# Side-chain substitutions in a minibinder against a thioredoxin domain-containing protein

The target is a thioredoxin domain-containing protein from Phyllobacteriaceae.

Target sequence: MLLNIWATWCVPCREEMPALDRLQAKLGGPGFEVVPLSIDRDGLPKVKGFYDELGLEAMGIYLDDTGKAAYRLGAVGIPTTLLINPDGLETGRLVGPAEWDSSELVDLIQQQLEKAPGKAS

Starting binder sequence: MTKEQKEFLIKFLEEFKKNMIALIEDLEKEKKKMGEEEFREFAEKSLSEAFDGYVFLLKVILEEMQ

All structures and binding effects described here are computed predictions, and none has been measured.

## Helix 2 and the target surface around W9 and Y71

The first candidate is E49→Y, on the binder's helix 2, where the glutamate only grazes target W9 and K46. The predicted effect on binding is strongly unfavorable. No reliable bound structure emerges, so there are no contacts to explain the decline, and the starting design remains the baseline.

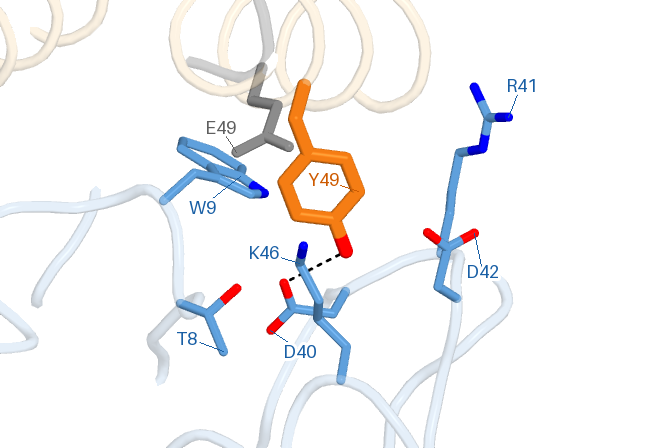
E49→Y near target T8, W9 and K46, with the old side chain gray, the new one orange and target residues blue. Here and below, any dashes link polar atoms that lie close in one sampled model; some don't hold up in repeat predictions, and the text doesn't count them.

K11→Y + F56→Y involves both helices: K11, on helix 1, rests on target V76, and F56, on helix 2, meets target R41, T66 and G67. Evaluated together, the substitutions hurt predicted binding. Y11 still touches V76, but Y56 retains only R41, and binder L57 loses target W9. The added hydroxyl may fit poorly beside the T66 loop, although either tyrosine could be responsible.

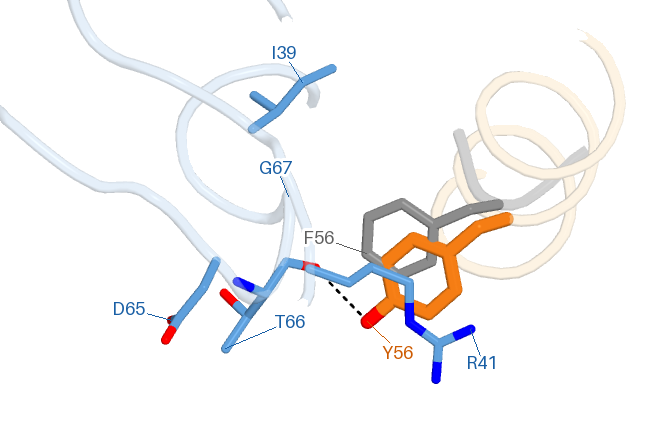
F56→Y beside target R41, T66 and G67.

In A50→T + I61→M, both on helix 2, the alanine lies at the edge of target W9 and the isoleucine leans on target Y71. The essential point is that this pair strengthens the predicted interaction, and it enters the baseline. T50 hydrogen-bonds to the W9 backbone, which alanine's side chain cannot do, while M61 keeps the Y71 contact. Both the new bond and methionine's flexible fit against the ring are plausible contributors.

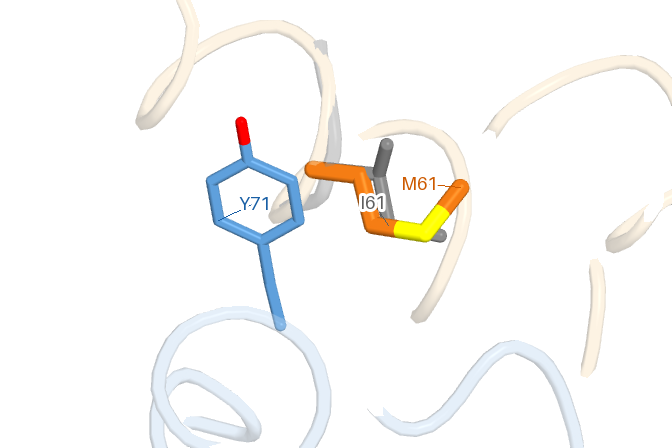
I61→M beside target Y71.

## Helix 1 and the target's V11 and V76

E15→L + D26→E alters two acidic residues of helix 1. Binder E15 lies against target V76, G77 and V95, while D26 touches target V11 and forms a salt bridge with R14, close to the like charge of the target's own E15. When the pair is introduced into the baseline, predicted binding declines. L15 and E26 keep the same packing partners and the salt bridge, and the like-charge approach disappears, so the contacts do not explain the loss.

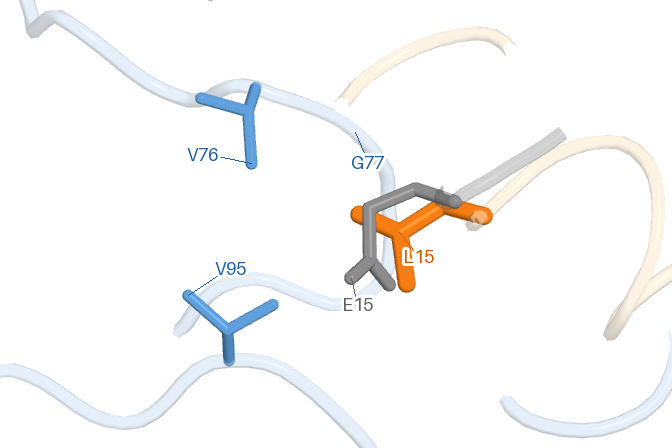
E15→L against target V76, G77 and V95.

D26→Y + E49→Y replaces that same aspartate, along with the glutamate that skirts target W9 and K46. In a word, the prediction is better, and both tyrosines are carried forward. Y26 stays on V11, giving up the salt bridge but also escaping the nearby negative charge. Y49 lies against W9 and K46 and hydrogen-bonds to target T8. Since E49→Y alone fared so badly in the starting design, its effect appears to depend on the rest of the binder.

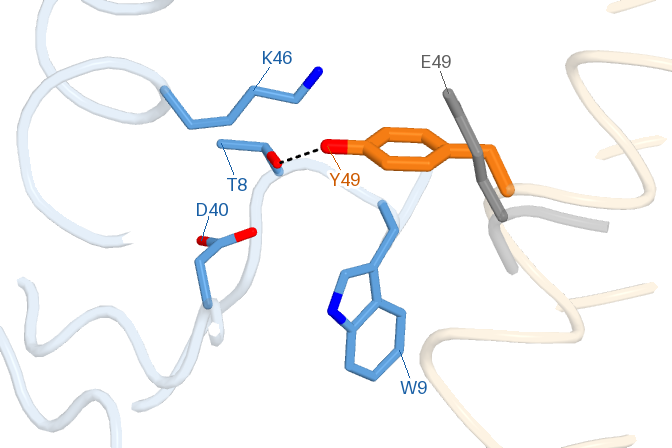
E49→Y among target T8, W9 and K46.

F8→Y + F12→T lies early in helix 1, where F8 spans target Y71, G74, A75 and V76, and F12 just reaches V76. The computed effect on binding is unfavorable. Y8 and T12 form hydrogen bonds to the backbone of A75 and V76, respectively, while binder E15 loses target V95. On this largely nonpolar patch, the bonds may not repay the cost of stripping water from the hydroxyls.

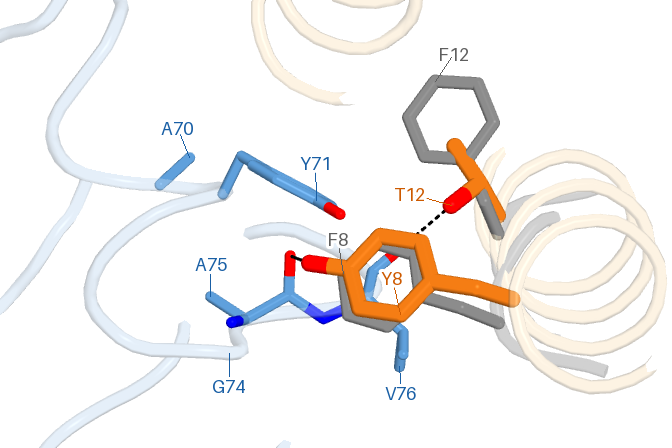
F8→Y + F12→T beside target Y71, G74, A75 and V76.

## The middle of helix 2, facing W9, I39 and R41

K11→R + L57→P exchanges the lysine on target V76 and the helix 2 leucine that sits against target W9 and I39. On evaluation, the pair hurts predicted binding severely. The model finds no convincing placement for the binder. Proline is the likelier cause, since it disrupts helical hydrogen bonding as well as removing the leucine, but it is not tested alone.

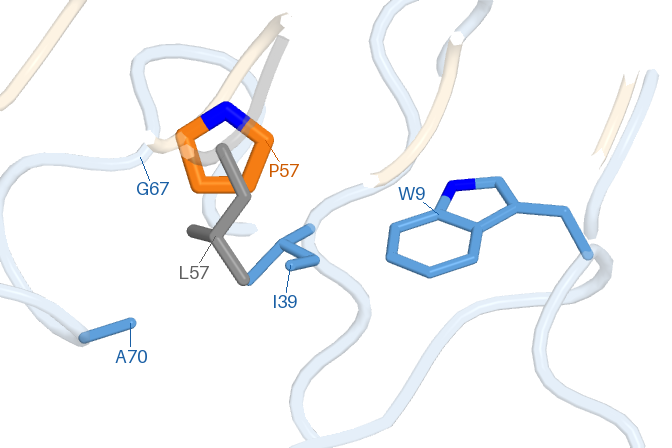
L57→P near target W9 and I39.

E15→K + F56→L reverses the binder's charge beside target V76, G77 and V95, and shrinks the side chain that now touches target R41 and T66. What matters is that the modelled interaction becomes far weaker. With the bound arrangement uncertain, the charge reversal and the loss of the aromatic ring both remain possible explanations.

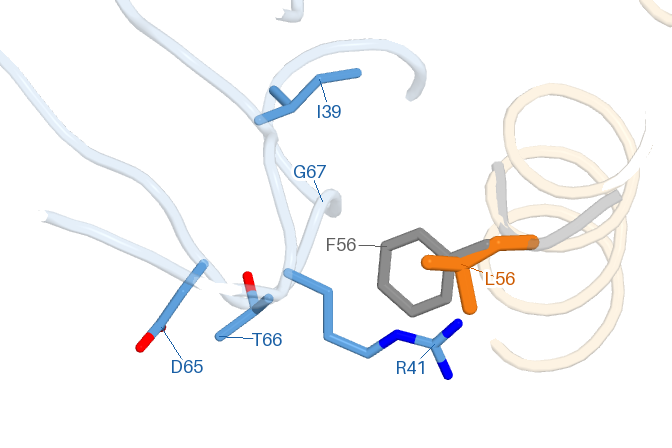
F56→L near target R41, T66 and G67, with the variant laid onto the earlier design's pose.

Y54→Q + L57→G replaces helix 2 residues that both contact target W9, with L57 also reaching I39. Once they are placed in the baseline, predicted binding falls sharply. No dependable complex is obtained. The pair probably strips too much nonpolar surface from around the tryptophan, and glycine may also loosen the helix.

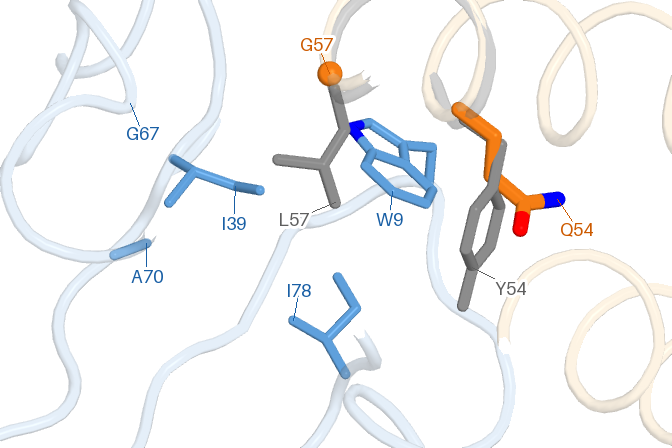
Y54→Q + L57→G near target W9, I39 and I78.

## The target's Y71–G77 stretch and its flanks

F8→M + F12→W revisits the binder ring spanning target Y71 to V76 and its neighbor at the margin of V76. Put briefly, the predicted result is much worse. M8 keeps Y71 and V76 but loses G74 and A75, and W12 makes little contact despite its bulk. Binder E15 also leaves V76 and V95, and V60 leaves target K68. A flat ring at position 8 may cover this loop better than a flexible chain, though the tryptophan could also be disturbing the fit.

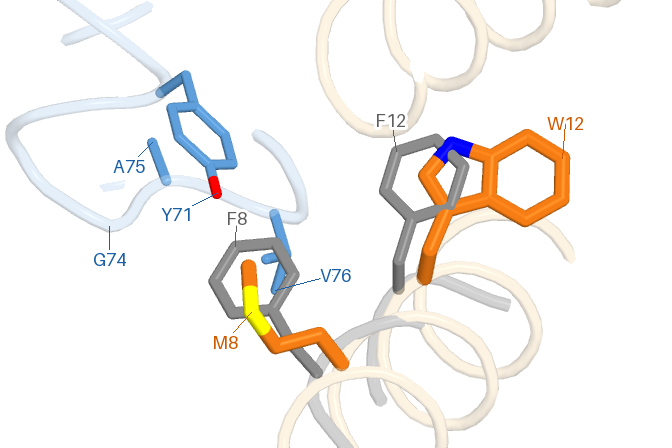
F8→M + F12→W against target Y71, G74, A75 and V76.

F12→L + L23→I makes conservative changes in helix 1, where F12 grazes target V76 and L23 contacts target V11. The expected effect on binding is strongly unfavorable. L12 only brushes V76 and G77, and I23 stays on V11, but binder F8 loses target Y71 and binder E64 loses its salt bridge to target R72. These distant losses suggest that a small change in shape shifts the binder's seating.

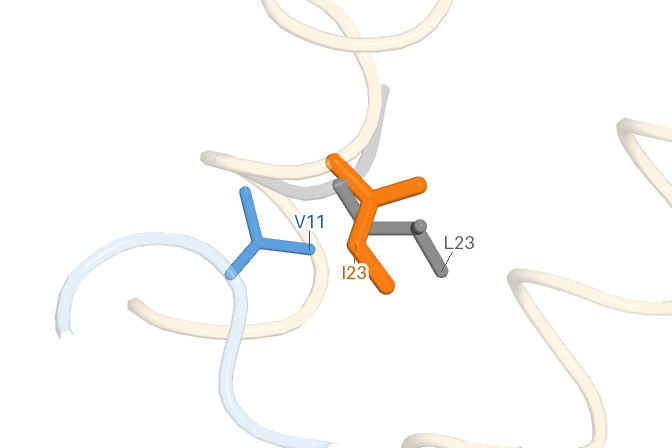
L23→I beside target V11.

E15→L + E64→D combines a change beside target V76, G77 and V95 with a shortening of the helix 2 glutamate that lies on target K68 and Y71 and pairs with R72. Assessed computationally, the combination hurts binding greatly. The binder has no well-defined position. Aspartate may be too short to reach R72, but L15 also appeared in an earlier unfavorable pair and could share the blame.

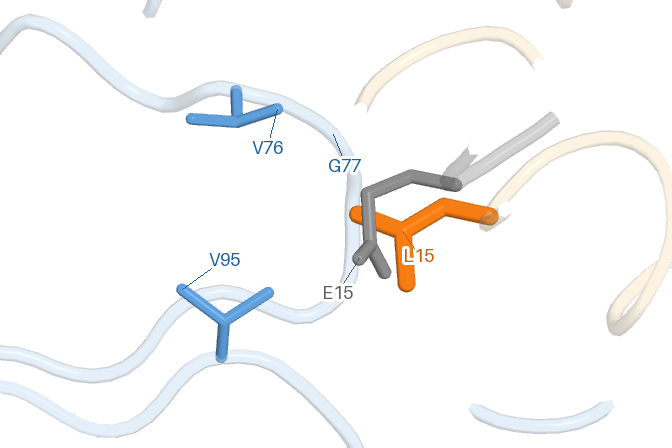
E15→L near target V76, G77 and V95.

## The rim around W9

Y49→E + M61→S restores the original glutamate where tyrosine meets target T8, W9 and K46, and trims the methionine on target Y71. The main finding is a weaker predicted interaction. E49 scarcely reaches W9. S61 still touches Y71, but binder F8 loses target G74 and A75, and K11 loses V76. A small polar residue at position 61 may give this end of the interface too little support.

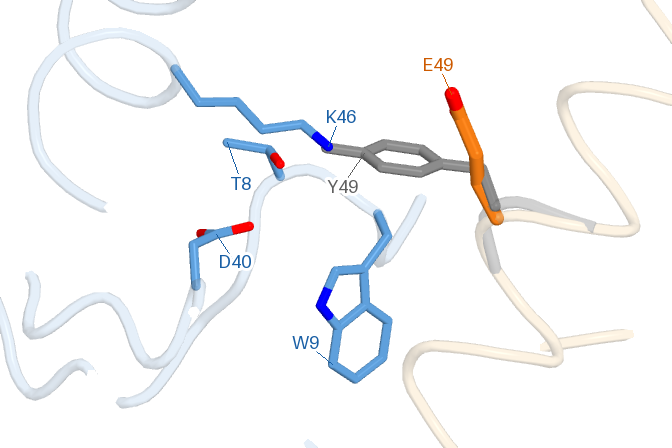
Y49→E near target T8, W9 and K46.

Y54→H is a single substitution of a helix 2 ring that rests on target W9. When it is introduced, predicted binding improves, and H54 joins the baseline. Histidine keeps the W9 contact, and binder F12 now settles against target V76. The smaller ring may let the binder seat more closely, an inference the contacts support only indirectly.

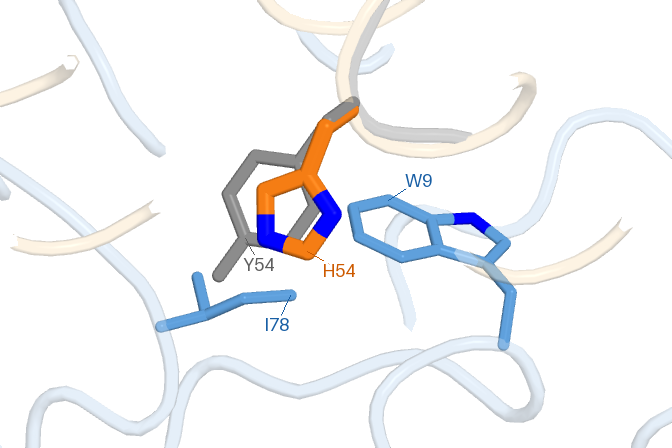
Y54→H beside target W9 and I78.

Y49→E is next made alone, removing a tyrosine that now hydrogen-bonds to target T8 and K46 and lies on W9. The prediction, in a word, is neutral, and the baseline keeps Y49. E49 makes only glancing contact with W9 and K46, while binder F56 regains target T66 and G67. The tyrosine thus seems dispensable here. This points toward Y26 for the earlier gain and S61 for the earlier loss, although both were tested before H54 was present.

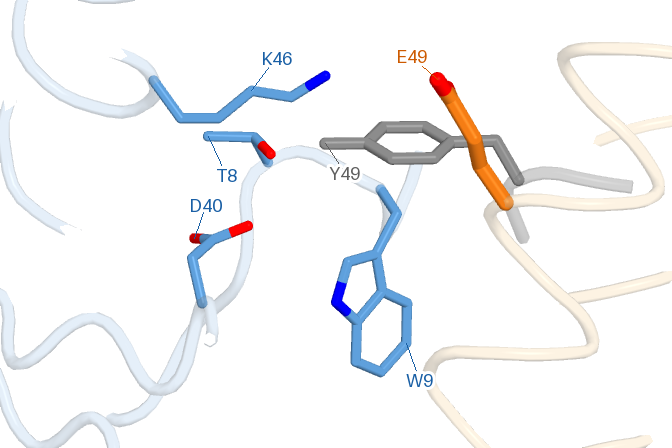
Y49→E beside target T8, W9 and K46.

## Nonpolar contacts at V11, W9 and V76

L23→R + L57→V replaces the binder leucine on target V11 and the one on target W9 and I39. The modelled effect on binding is strongly unfavorable. No trustworthy bound structure results. Arginine brings charge to a nonpolar contact, and valine is shorter than leucine and less suited to a helix, so either could account for the decline.

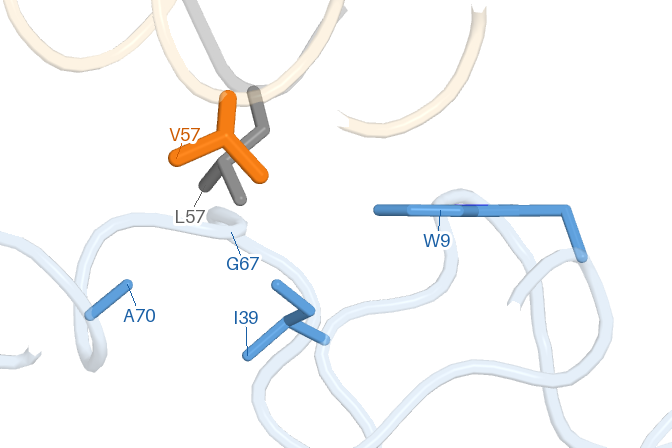
L57→V near target W9 and I39.

K11→L changes only the helix 1 lysine lying on target V76. On evaluation, it neither helps nor hurts predicted binding appreciably, and K11 is retained. Leucine makes the same contact, which suggests that V76 uses the lysine's hydrocarbon stem and has little need of its charge.

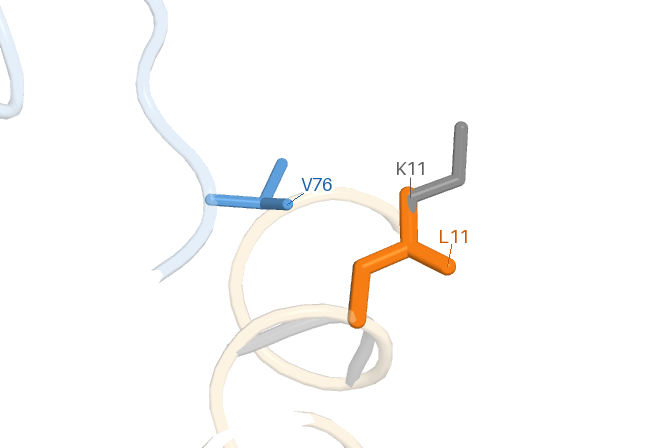
K11→L against target V76.

E15→F + T50→F places rings where binder E15 meets target V76, G77 and V95 and where T50 bonds to the backbone of target W9. The key result is a far weaker predicted interaction. F15 keeps G77 but trades V76 and V95 for W9 and I78, and F50 loses the hydrogen bond and hardly contacts W9. Binder F8 also comes away from Y71, G74 and A75, suggesting that the added bulk displaces helix 1.

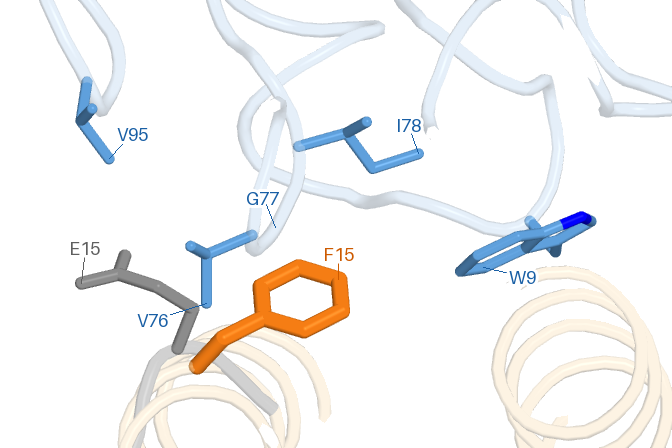
E15→F among target W9, V76, G77, I78 and V95.

## The interface as a whole

The best design carries D26→Y + E49→Y + A50→T + Y54→H + I61→M. It is predicted to bind far better than the starting design, and its interface is modelled with confidence.

Final binder sequence: MTKEQKEFLIKFLEEFKKNMIALIEYLEKEKKKMGEEEFREFAEKSLSYTFDGHVFLLKVMLEEMQ

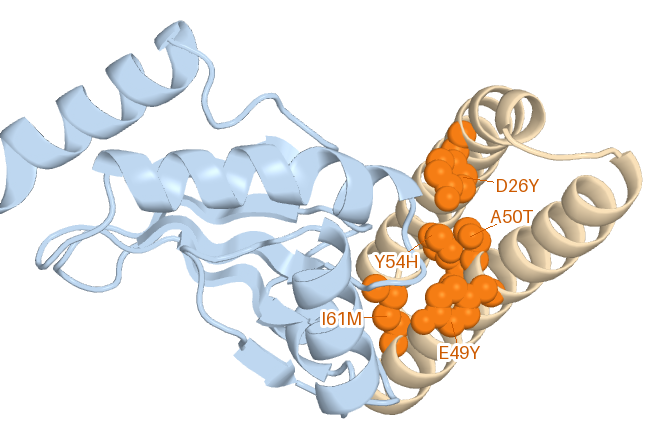
The final complex, with the target pale blue, the binder pale orange and the side chains that differ from the start as orange spheres.

Around target W9, the predictions favor a small hydrogen-bonding residue at binder position 50, histidine over tyrosine at 54, and leucine at 57, which also reaches I39. Along the target's Y71–G77 stretch, they favor phenylalanine at 8 and 12, glutamate at 15, methionine at 61, and a glutamate at 64 long enough to pair with R72. Target V11 is best served by leucine at 23 and tyrosine at 26, and R41 by phenylalanine at 56. Binder N19, which hydrogen-bonds to the backbone of target I78, is never varied. Position 11 accepts lysine or leucine, and position 49 accepts tyrosine or glutamate in the final context.

The predictions argue against shortening or helix-breaking residues at 57, hydroxyls at 8 and 12, charge at 23, a small polar residue at 61, and bulky rings at 15 and 50. Most of these preferences come from paired substitutions and are therefore provisional. Overall, they favor closely fitting nonpolar contacts at target W9, V11, Y71 and V76, and an added hydrogen bond does not by itself improve predicted binding.